Mutating a nanobody against a DUF503 domain-containing protein

The target is a DUF503 domain-containing protein from Dehalococcoides: MSLHAGILKLWLDLPENTSLKGKRQIIQPLIRQLQNRFNLSVAEAEEMDRWKTAVIGISCISNSAVVADQLLNKVLAFVTDGGFDVVIRDFQIEIMAV

The starting nanobody, numbered sequentially along its chain, is: EVQLVESGGGLVQPGGSLTLSCAASGFTFSRYLMAWYRQAPGKKRELVAFITTRGTTYYMDSVKGRFTISRDNAKNSVYLQMNSLRAEDTAVYYCAARVAGSGRTSWGQGTLVTVSS

In silico complex, binder last:
Amino acid sequence: MSLHAGILKLWLDLPENTSLKGKRQIIQPLIRQLQNRFNLSVAEAEEMDRWKTAVIGISCISNSAVVADQLLNKVLAFVTDGGFDVVIRDFQIEIMAV
Amino acid sequence: EVQLVESGGGLVQPGGSLTLSCAASGFTFSRYLMAWYRQAPGKKRELVAFITTRGTTYYMDSVKGRFTISRDNAKNSVYLQMNSLRAEDTAVYYCAARVAGSGRTSWGQGTLVTVSS
């Protein structure tokens, strides 16, 4: 049984946001909920100075590639359904043996 | 005024196929994440699939490999190709448009899919 890392990269649009302060007020609660609800490592990166976009990296570790994939797909559903002021513009999932 | 109109539902036997369509108007279609939800009797509405503005797709686990979501921005339409249908796929299927902001999901009226012998 091998160890697997799951990586999800999210490109988010914040179409009604007009400031960096506003972006933090949207993105920080999202990050906290992902960390708390799913026990994931989460970081914002890239496009940090952009008001209307954000990039979030998410990772998990599992002894099952299927379980890692299912968890990251649950994250996608949660971000879409969770009432956050974001729209998923794009995403990438990669599952790799480590 | 945002309008989403689903079509293509009907009665189909197990293992069969259907294509659902959703025609959209009243908004800039290409800027919205589009989704299909379904609701079976006595159950909560659940997300089936979505497609981003970049064309990247998500599927719930139980439909992966059987369902395909697509969009045609020139026709302001989103589609759900449903193959290898099972009795548990029986539900009213709803088209949804997702824009950022609480309470900003727009819904169609739904189209019924019944999978039965």

All structures and binding effects here are computed, not measured.

In the starting nanobody, our first parent, Thr56 in CDR2 hydrogen-bonds to target Asp90 and rests against Phe91, while Val99 in CDR3 grazes target Val87. Should we expect T56S+V99S to leave binding intact, or change it?

Result: Change it, for the better, in the prediction. This mutant becomes the parent. Ser56 keeps both of threonine's contacts, Ser99 stays peripheral, and binder Tyr58 gains contact with target Ala77. These small differences do not reveal which mutation helps.

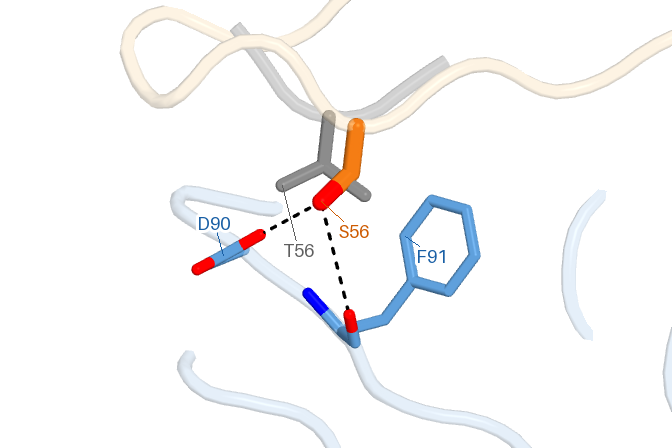
T56S beside target Asp90 and Phe91, with the old side chain gray, the new one orange and target residues blue. Dashes in these pictures mark polar contacts in a single prediction; the discussion ignores those that don't recur across predictions.

Binder Arg98 hydrogen-bonds to the target backbone at Thr80 and Val86. Thr53 only brushes target Arg89, and Gly103 target Pro15 and Val87. Is T53W+R98L+G103T expected to enhance affinity or reduce it?

Result: It is expected to reduce it. Trp53 settles against target Arg89, but Leu98 hardly reaches the target and Thr103 has no lasting contact. Leucine's side chain cannot donate hydrogen bonds to backbone carbonyls, which may account for the loss.

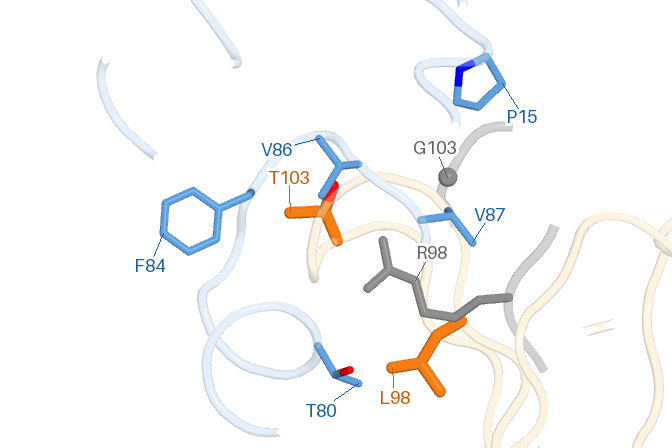
R98L+G103T with target Pro15, Thr80, Phe84, Val86 and Val87.

Binder Tyr58 lies against the target helix at Asn73, Leu76 and Ala77, Leu33 contacts target Ile88, and Gly103 is at the margin. Is L33H+Y58F+G103E predicted to bind worse than the parent?

Result: Yes, far worse, and no reliable binding arrangement emerges. Removing the tyrosine hydroxyl, putting a polar ring beside target Ile88 or adding negative charge could each contribute.

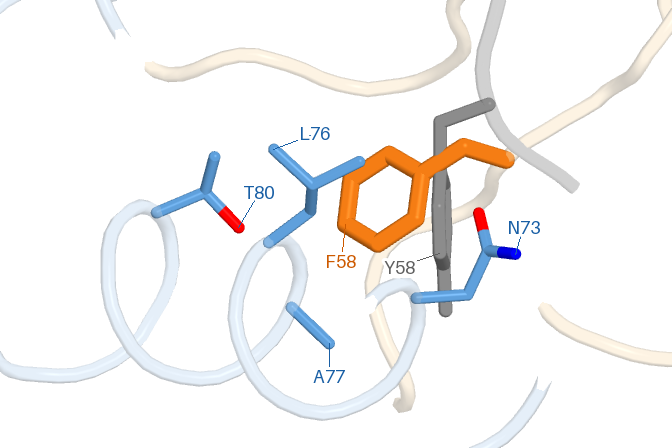
Y58F with target Asn73, Leu76, Ala77 and Thr80.

Binder Thr57 skims target Phe91, and Ser99 skims target Pro15 and Val87. Is T57F+S99L a predicted improvement over the parent?

Result: No, it is a step backward. Neither larger side chain engages the target any further, although binder Leu33 picks up target Val87. The added hydrophobic surface seems to find no partner, but the contacts offer no clear cause.

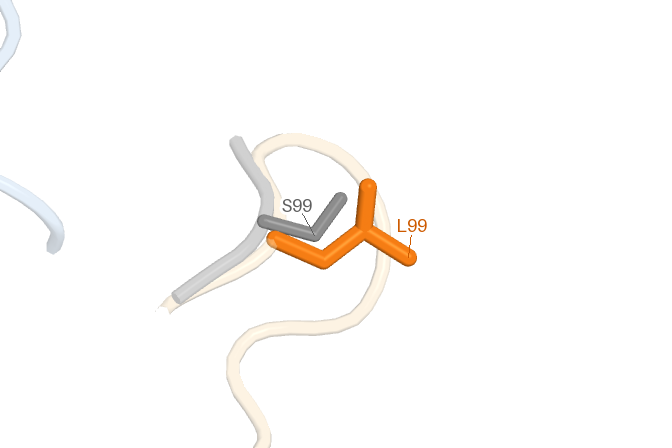
S99L, with no target residue near enough to be drawn.

Binder Ser56 hydrogen-bonds to target Asp90 and contacts Phe91. In CDR3, Ala100 lightly touches target Asp13 and Pro15, and Ser102 target Pro15 and Glu16. Does S56K+A100V+S102D make a weaker binder?

Result: Yes, it is modelled as weaker. Yet Lys56 forms a salt bridge with target Asp90 and a hydrogen bond to the Phe91 backbone, and Val100 meets target Val87. Stripping water from lysine may cost more than these bonds return, or Asp102 may sit poorly near the target's acidic Glu16.

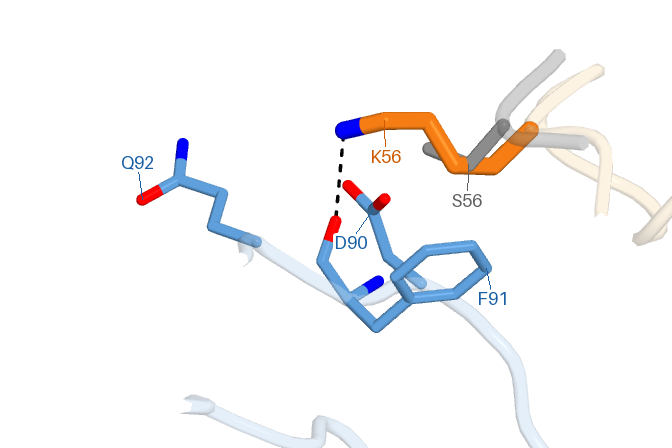
S56K with target Asp90, Phe91 and Gln92.

Binder Arg54 leans on target Asp90, close to the like charge of target Arg89. Ser56 also bonds to Asp90, and Arg98 to the target backbone. True or false: R54W+S56T+R98F is predicted to bind less tightly than the parent?

Result: True, far less tightly, with no convincing placement on the target. The starting design accommodates Thr56, so suspicion falls on exchanging the arginines for aromatic rings, particularly as Phe98 cannot supply arginine's hydrogen bonds.

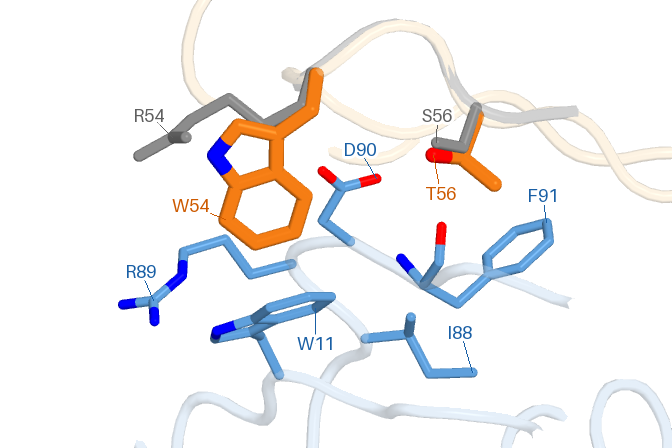
R54W+S56T, overlaid on the parent's pose, with target Trp11, Arg89, Asp90 and Phe91.

Within CDR2, Ser56 holds the target strand at Asp90 and Phe91, while Tyr58 covers the target helix. Should we expect S56I+Y58N to preserve binding, or change it?

Result: Predicted binding changes greatly for the worse, and the complex is too uncertain to read contacts from. Isoleucine has no hydroxyl for target Asp90 and asparagine no broad ring for the helix, so either could be responsible.

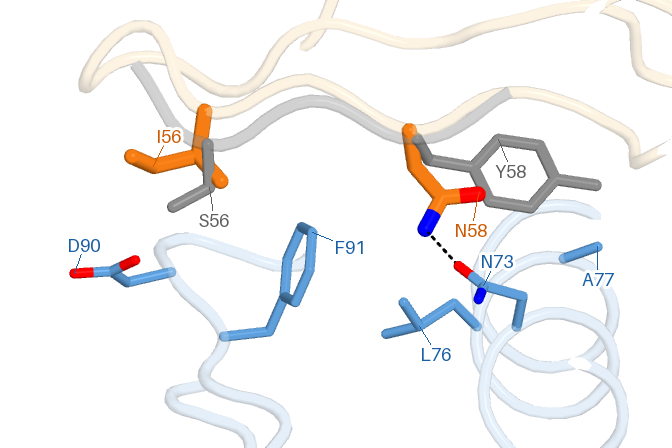
S56I+Y58N with target Asn73, Leu76, Ala77, Asp90 and Phe91.

Binder Thr57 and Ser102 make only glancing contacts, the former with target Phe91 and the latter with target Pro15 and Glu16. Is T57P+S102R expected to raise affinity or lower it?

Result: It is expected to do neither, so the parent stays. Both new residues remain marginal. Binder Arg54 gains a backbone hydrogen bond with target Arg89, while Arg98 loses its bond to target Val86, and such adjustments may cancel out.

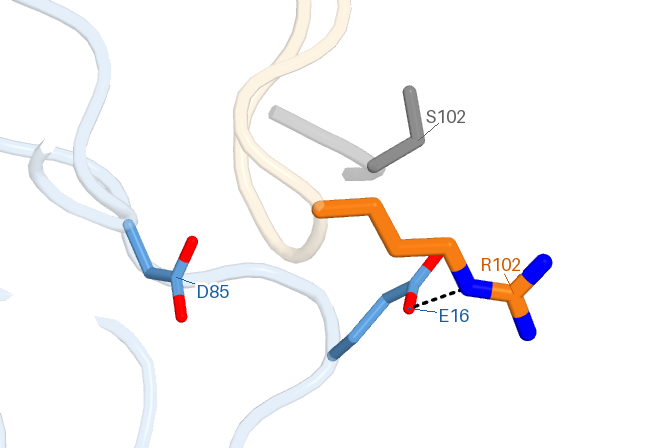
S102R with target Glu16 and Asp85, the parent overlaid on the mutant's pose.

Binder Phe50 spans Thr80 in the target helix and Phe91 in the target strand, which binder Thr57 just brushes. Is F50P+T57Q computed to bind worse than the parent?

Result: Yes, worse. Pro50 keeps Thr80 but loses Phe91, and Gln57 adds nothing. Binder Tyr58 trades target Asn73 and Ala77 for Phe91 and a hydrogen bond to Thr80. Losing the phenyl ring probably leaves a gap that this rearrangement only partly fills.

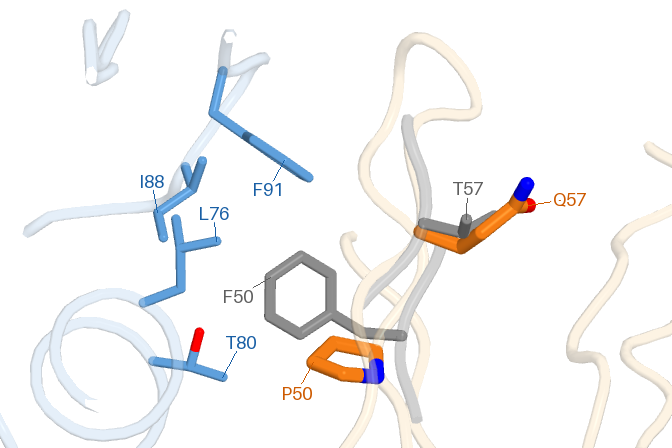
F50P+T57Q with target Leu76, Thr80, Ile88 and Phe91.

In the parent, Phe50 still sits on target Thr80 and Phe91, and Ala100 scarcely reaches target Asp13 and Pro15. Does F50Q+A100H improve predicted binding?

Result: No, it is a large step backward, with no dependable bound structure. Polar glutamine is plausibly a poor substitute for a ring next to target Phe91, although His100 may share the blame.

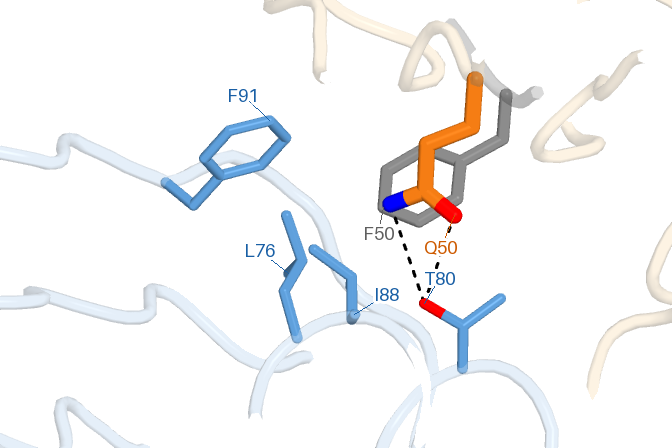
F50Q with target Leu76, Thr80, Ile88 and Phe91.

Binder Leu33 rests on target Ile88, and Tyr58 on target Asn73, Leu76 and Ala77. Might L33I+Y58N weaken the binder?

Result: Yes, it is predicted to be much weaker, and its position on the target is unresolved. Both mutants carrying Asn58 fare badly, which suggests that the ring matters, though the altered branching at position 33 could also hurt.

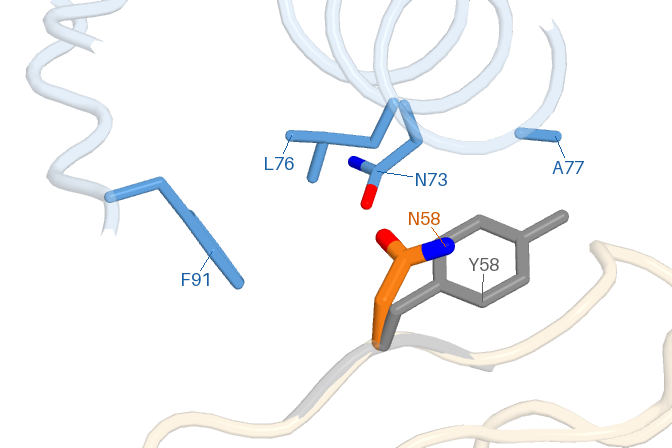
Y58N, overlaid on the parent's pose, with target Asn73, Leu76, Ala77 and Phe91.

Binder Tyr58 covers the target helix, while Arg98 bonds to the backbone of target Thr80 and Val86. True or false: Y58I+R98W is modelled as binding less tightly than the parent?

Result: True, by a wide margin, and no trustworthy complex is found. Both replacements are hydrophobic, but that alone probably cannot stand in for tyrosine's flat shape or arginine's flexible, charged hydrogen-bond donor.

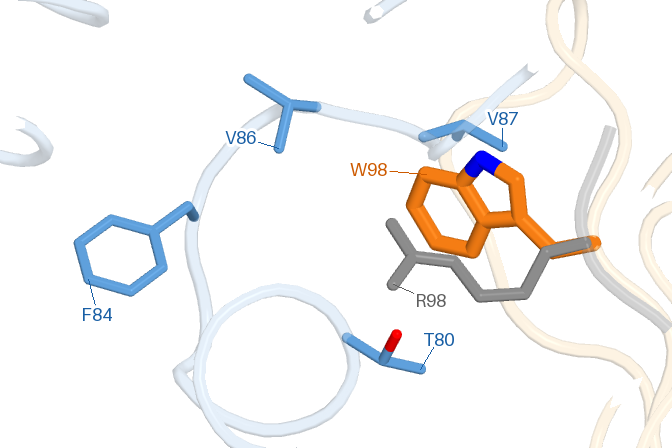
R98W, overlaid on the parent's pose, with target Thr80, Phe84, Val86 and Val87.

Next to binder Arg98 and its bonds to the target backbone, Ser99 grazes target Pro15 and Val87. Should we expect R98G+S99G to leave binding as it is?

Result: No, predicted binding worsens. Gly99 makes a backbone hydrogen bond with target Ile88, but the arginine's bonds vanish and the nanobody shifts. Binder Thr52 loses its hydrogen bond to target Arg89, and binder Lys64 its salt bridge with target Asp69. Position 98 may help hold the whole interface in register.

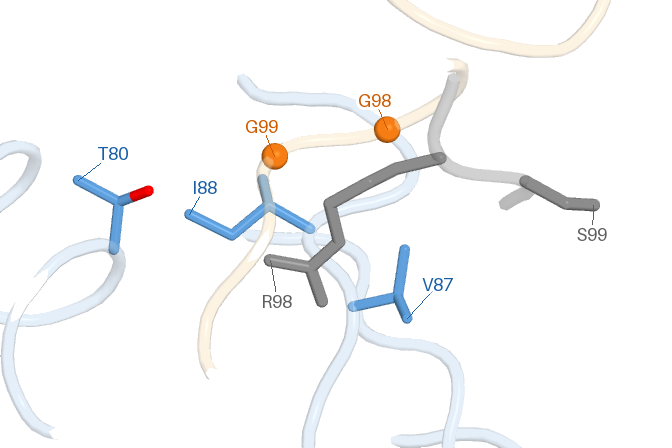
R98G+S99G with target Thr80, Val87 and Ile88, the parent overlaid on the mutant's pose.

Further along CDR3 from Arg98, with its bonds to target Thr80 and Val86, Gly101 and Gly103 both brush target Pro15. Is R98K+G101S+G103S expected to enhance affinity or reduce it?

Result: It is expected to enhance it, and this mutant becomes the parent. Lys98 keeps the bond to the Thr80 backbone, Ser101 stays peripheral, and Ser103 touches and hydrogen-bonds to target Asp85. Keeping a positive donor while adding a polar contact may explain the gain, though no mutation is tested alone.

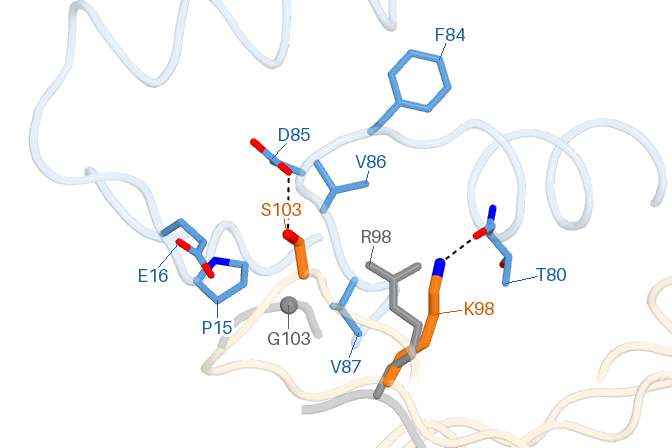
R98K+G103S with target Pro15, Thr80, Asp85, Val86 and Val87.

Binder Ser56 still hydrogen-bonds to target Asp90 and lies against Phe91, which binder Thr57 only skims. Is S56M+T57Y predicted to bind worse than the new parent?

Result: Yes, far worse. Met56 retains contact with Phe91 but gives up the Asp90 bond, and Tyr57 remains marginal. The missing hydroxyl at position 56 is a likely contributor, perhaps compounded by the extra bulk.

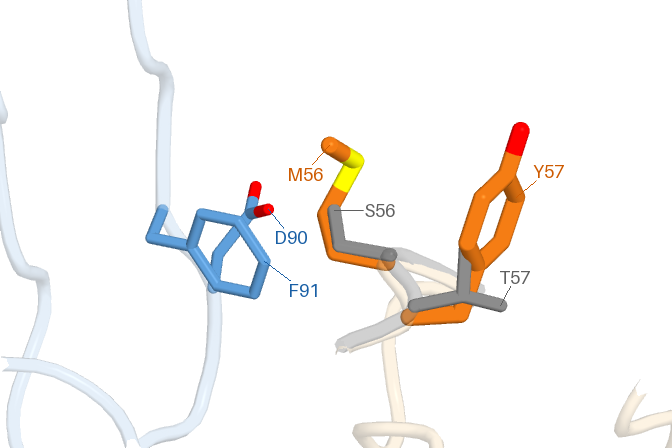
S56M+T57Y with target Asp90 and Phe91.

Binder Thr53 grazes target Arg89, and binder Arg54 lies against target Asp90 and Arg89, despite sharing the latter's charge. Is T53E+R54Y an improvement in predicted binding?

Result: No, it is a major setback. The nanobody docks differently, with Tyr54 on target Ala65 and Asp69 and Glu53 lacking a stable partner. Matching the charge of Arg89 looks attractive on paper, but no such salt bridge appears, and the packing of Arg54 may be worth more than its repulsion costs.

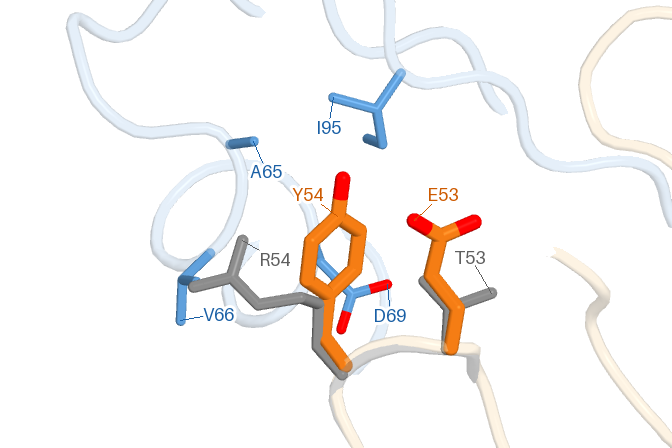
T53E+R54Y with target Ala65, Val66, Asp69 and Ile95, the parent overlaid on the mutant's pose.

Binder Ala100 now contacts target Asp13, while Thr57 hardly reaches target Phe91. Would T57I+A100Y make the binder weaker?

Result: It is in fact predicted to be stronger, and becomes the parent. Tyr100 spreads over target Asp13, Val87, Ile88 and Arg89 and hydrogen-bonds to the Ile88 backbone, although binder Ser103 loses its bond to target Asp85. Ile57 stays marginal, so the tyrosine's coverage of the strands is the likelier, though unisolated, cause.

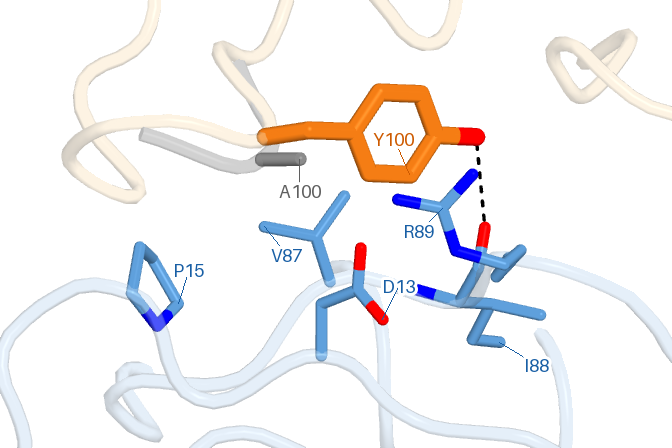
A100Y with target Asp13, Pro15, Val87, Ile88 and Arg89.

In this parent, Thr53 presses on target Arg89, and Ser56 keeps its hold on target Asp90 and Phe91. True or false: T53F+S56G is expected to bind less tightly?

Result: True, less tightly. Phe53 still meets Arg89, but Gly56 loses the Asp90 hydrogen bond and most of the Phe91 contact. This suggests that smallness alone is not enough at position 56.

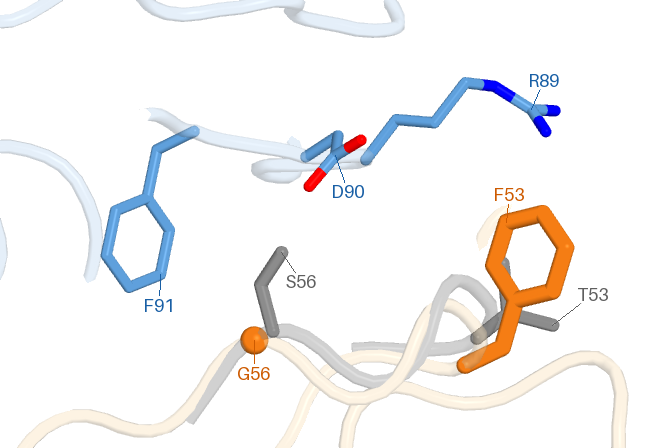
T53F+S56G with target Arg89, Asp90 and Phe91.

Binder Leu33 sits against target Val87, and Tyr100 covers target Asp13 and Val87 through Arg89. Should we expect L33H+Y100Q to leave binding intact, or change it?

Result: Change it, much for the worse in the prediction, with no credible bound arrangement. Both mutations put more polar side chains by target Val87, probably undermining the hydrophobic packing there.

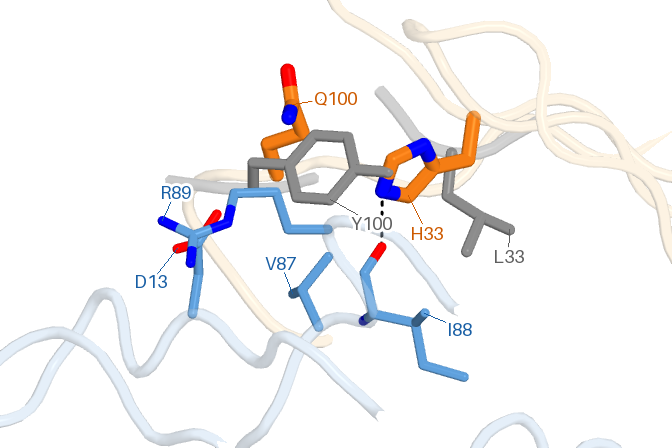
L33H+Y100Q with target Asp13, Val87, Ile88 and Arg89.

The best design overall carries T56S+T57I+R98K+S101's parent-derived G101S together with V99S+A100Y+G103S. It has a confidently modelled interface and is predicted to bind far better than the start: EVQLVESGGGLVQPGGSLTLSCAASGFTFSRYLMAWYRQAPGKKRELVAFITTRGSIYYMDSVKGRFTISRDNAKNSVYLQMNSLRAEDTAVYYCAAKSYSSSRTSWGQGTLVTVSS

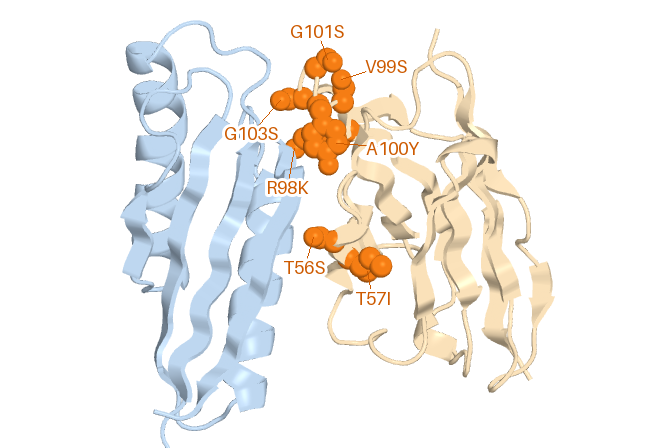
The final complex, with the target pale blue, the binder pale orange and side chains that differ from the start as orange spheres.

The predictions favor a binder that covers both the target helix from Asp69 to Asp81 and the strand from Val87 to Phe91. Because the mutations come in groups, each positional preference is an inference. Packing appears best served by aromatic rings at binder positions 50, 58 and 100: Phe50 between helix and strand, Tyr58 on the helix and Tyr100 across the strands, supported by a hydrophobic Leu33 at target Val87.

For polar contacts, they favor a small hydroxyl side chain at binder position 56 for target Asp90, and lysine or arginine at 98 for the backbone of target Thr80 and Val86. Binder Tyr37, Thr52 and Lys64, never mutated here, bond to target Asp81, the Arg89 backbone and Asp69, respectively. Binder positions 57, 99, 101 and 102 contribute little direct contact.

The predictions disfavor mutants that replace binder Phe50, Tyr58 or Arg54, put histidine at 33, remove the hydroxyl at 56 or the positive donor at 98, or trade Tyr100 for glutamine. A new salt bridge or a larger hydrophobic side chain is no guarantee of better predicted binding.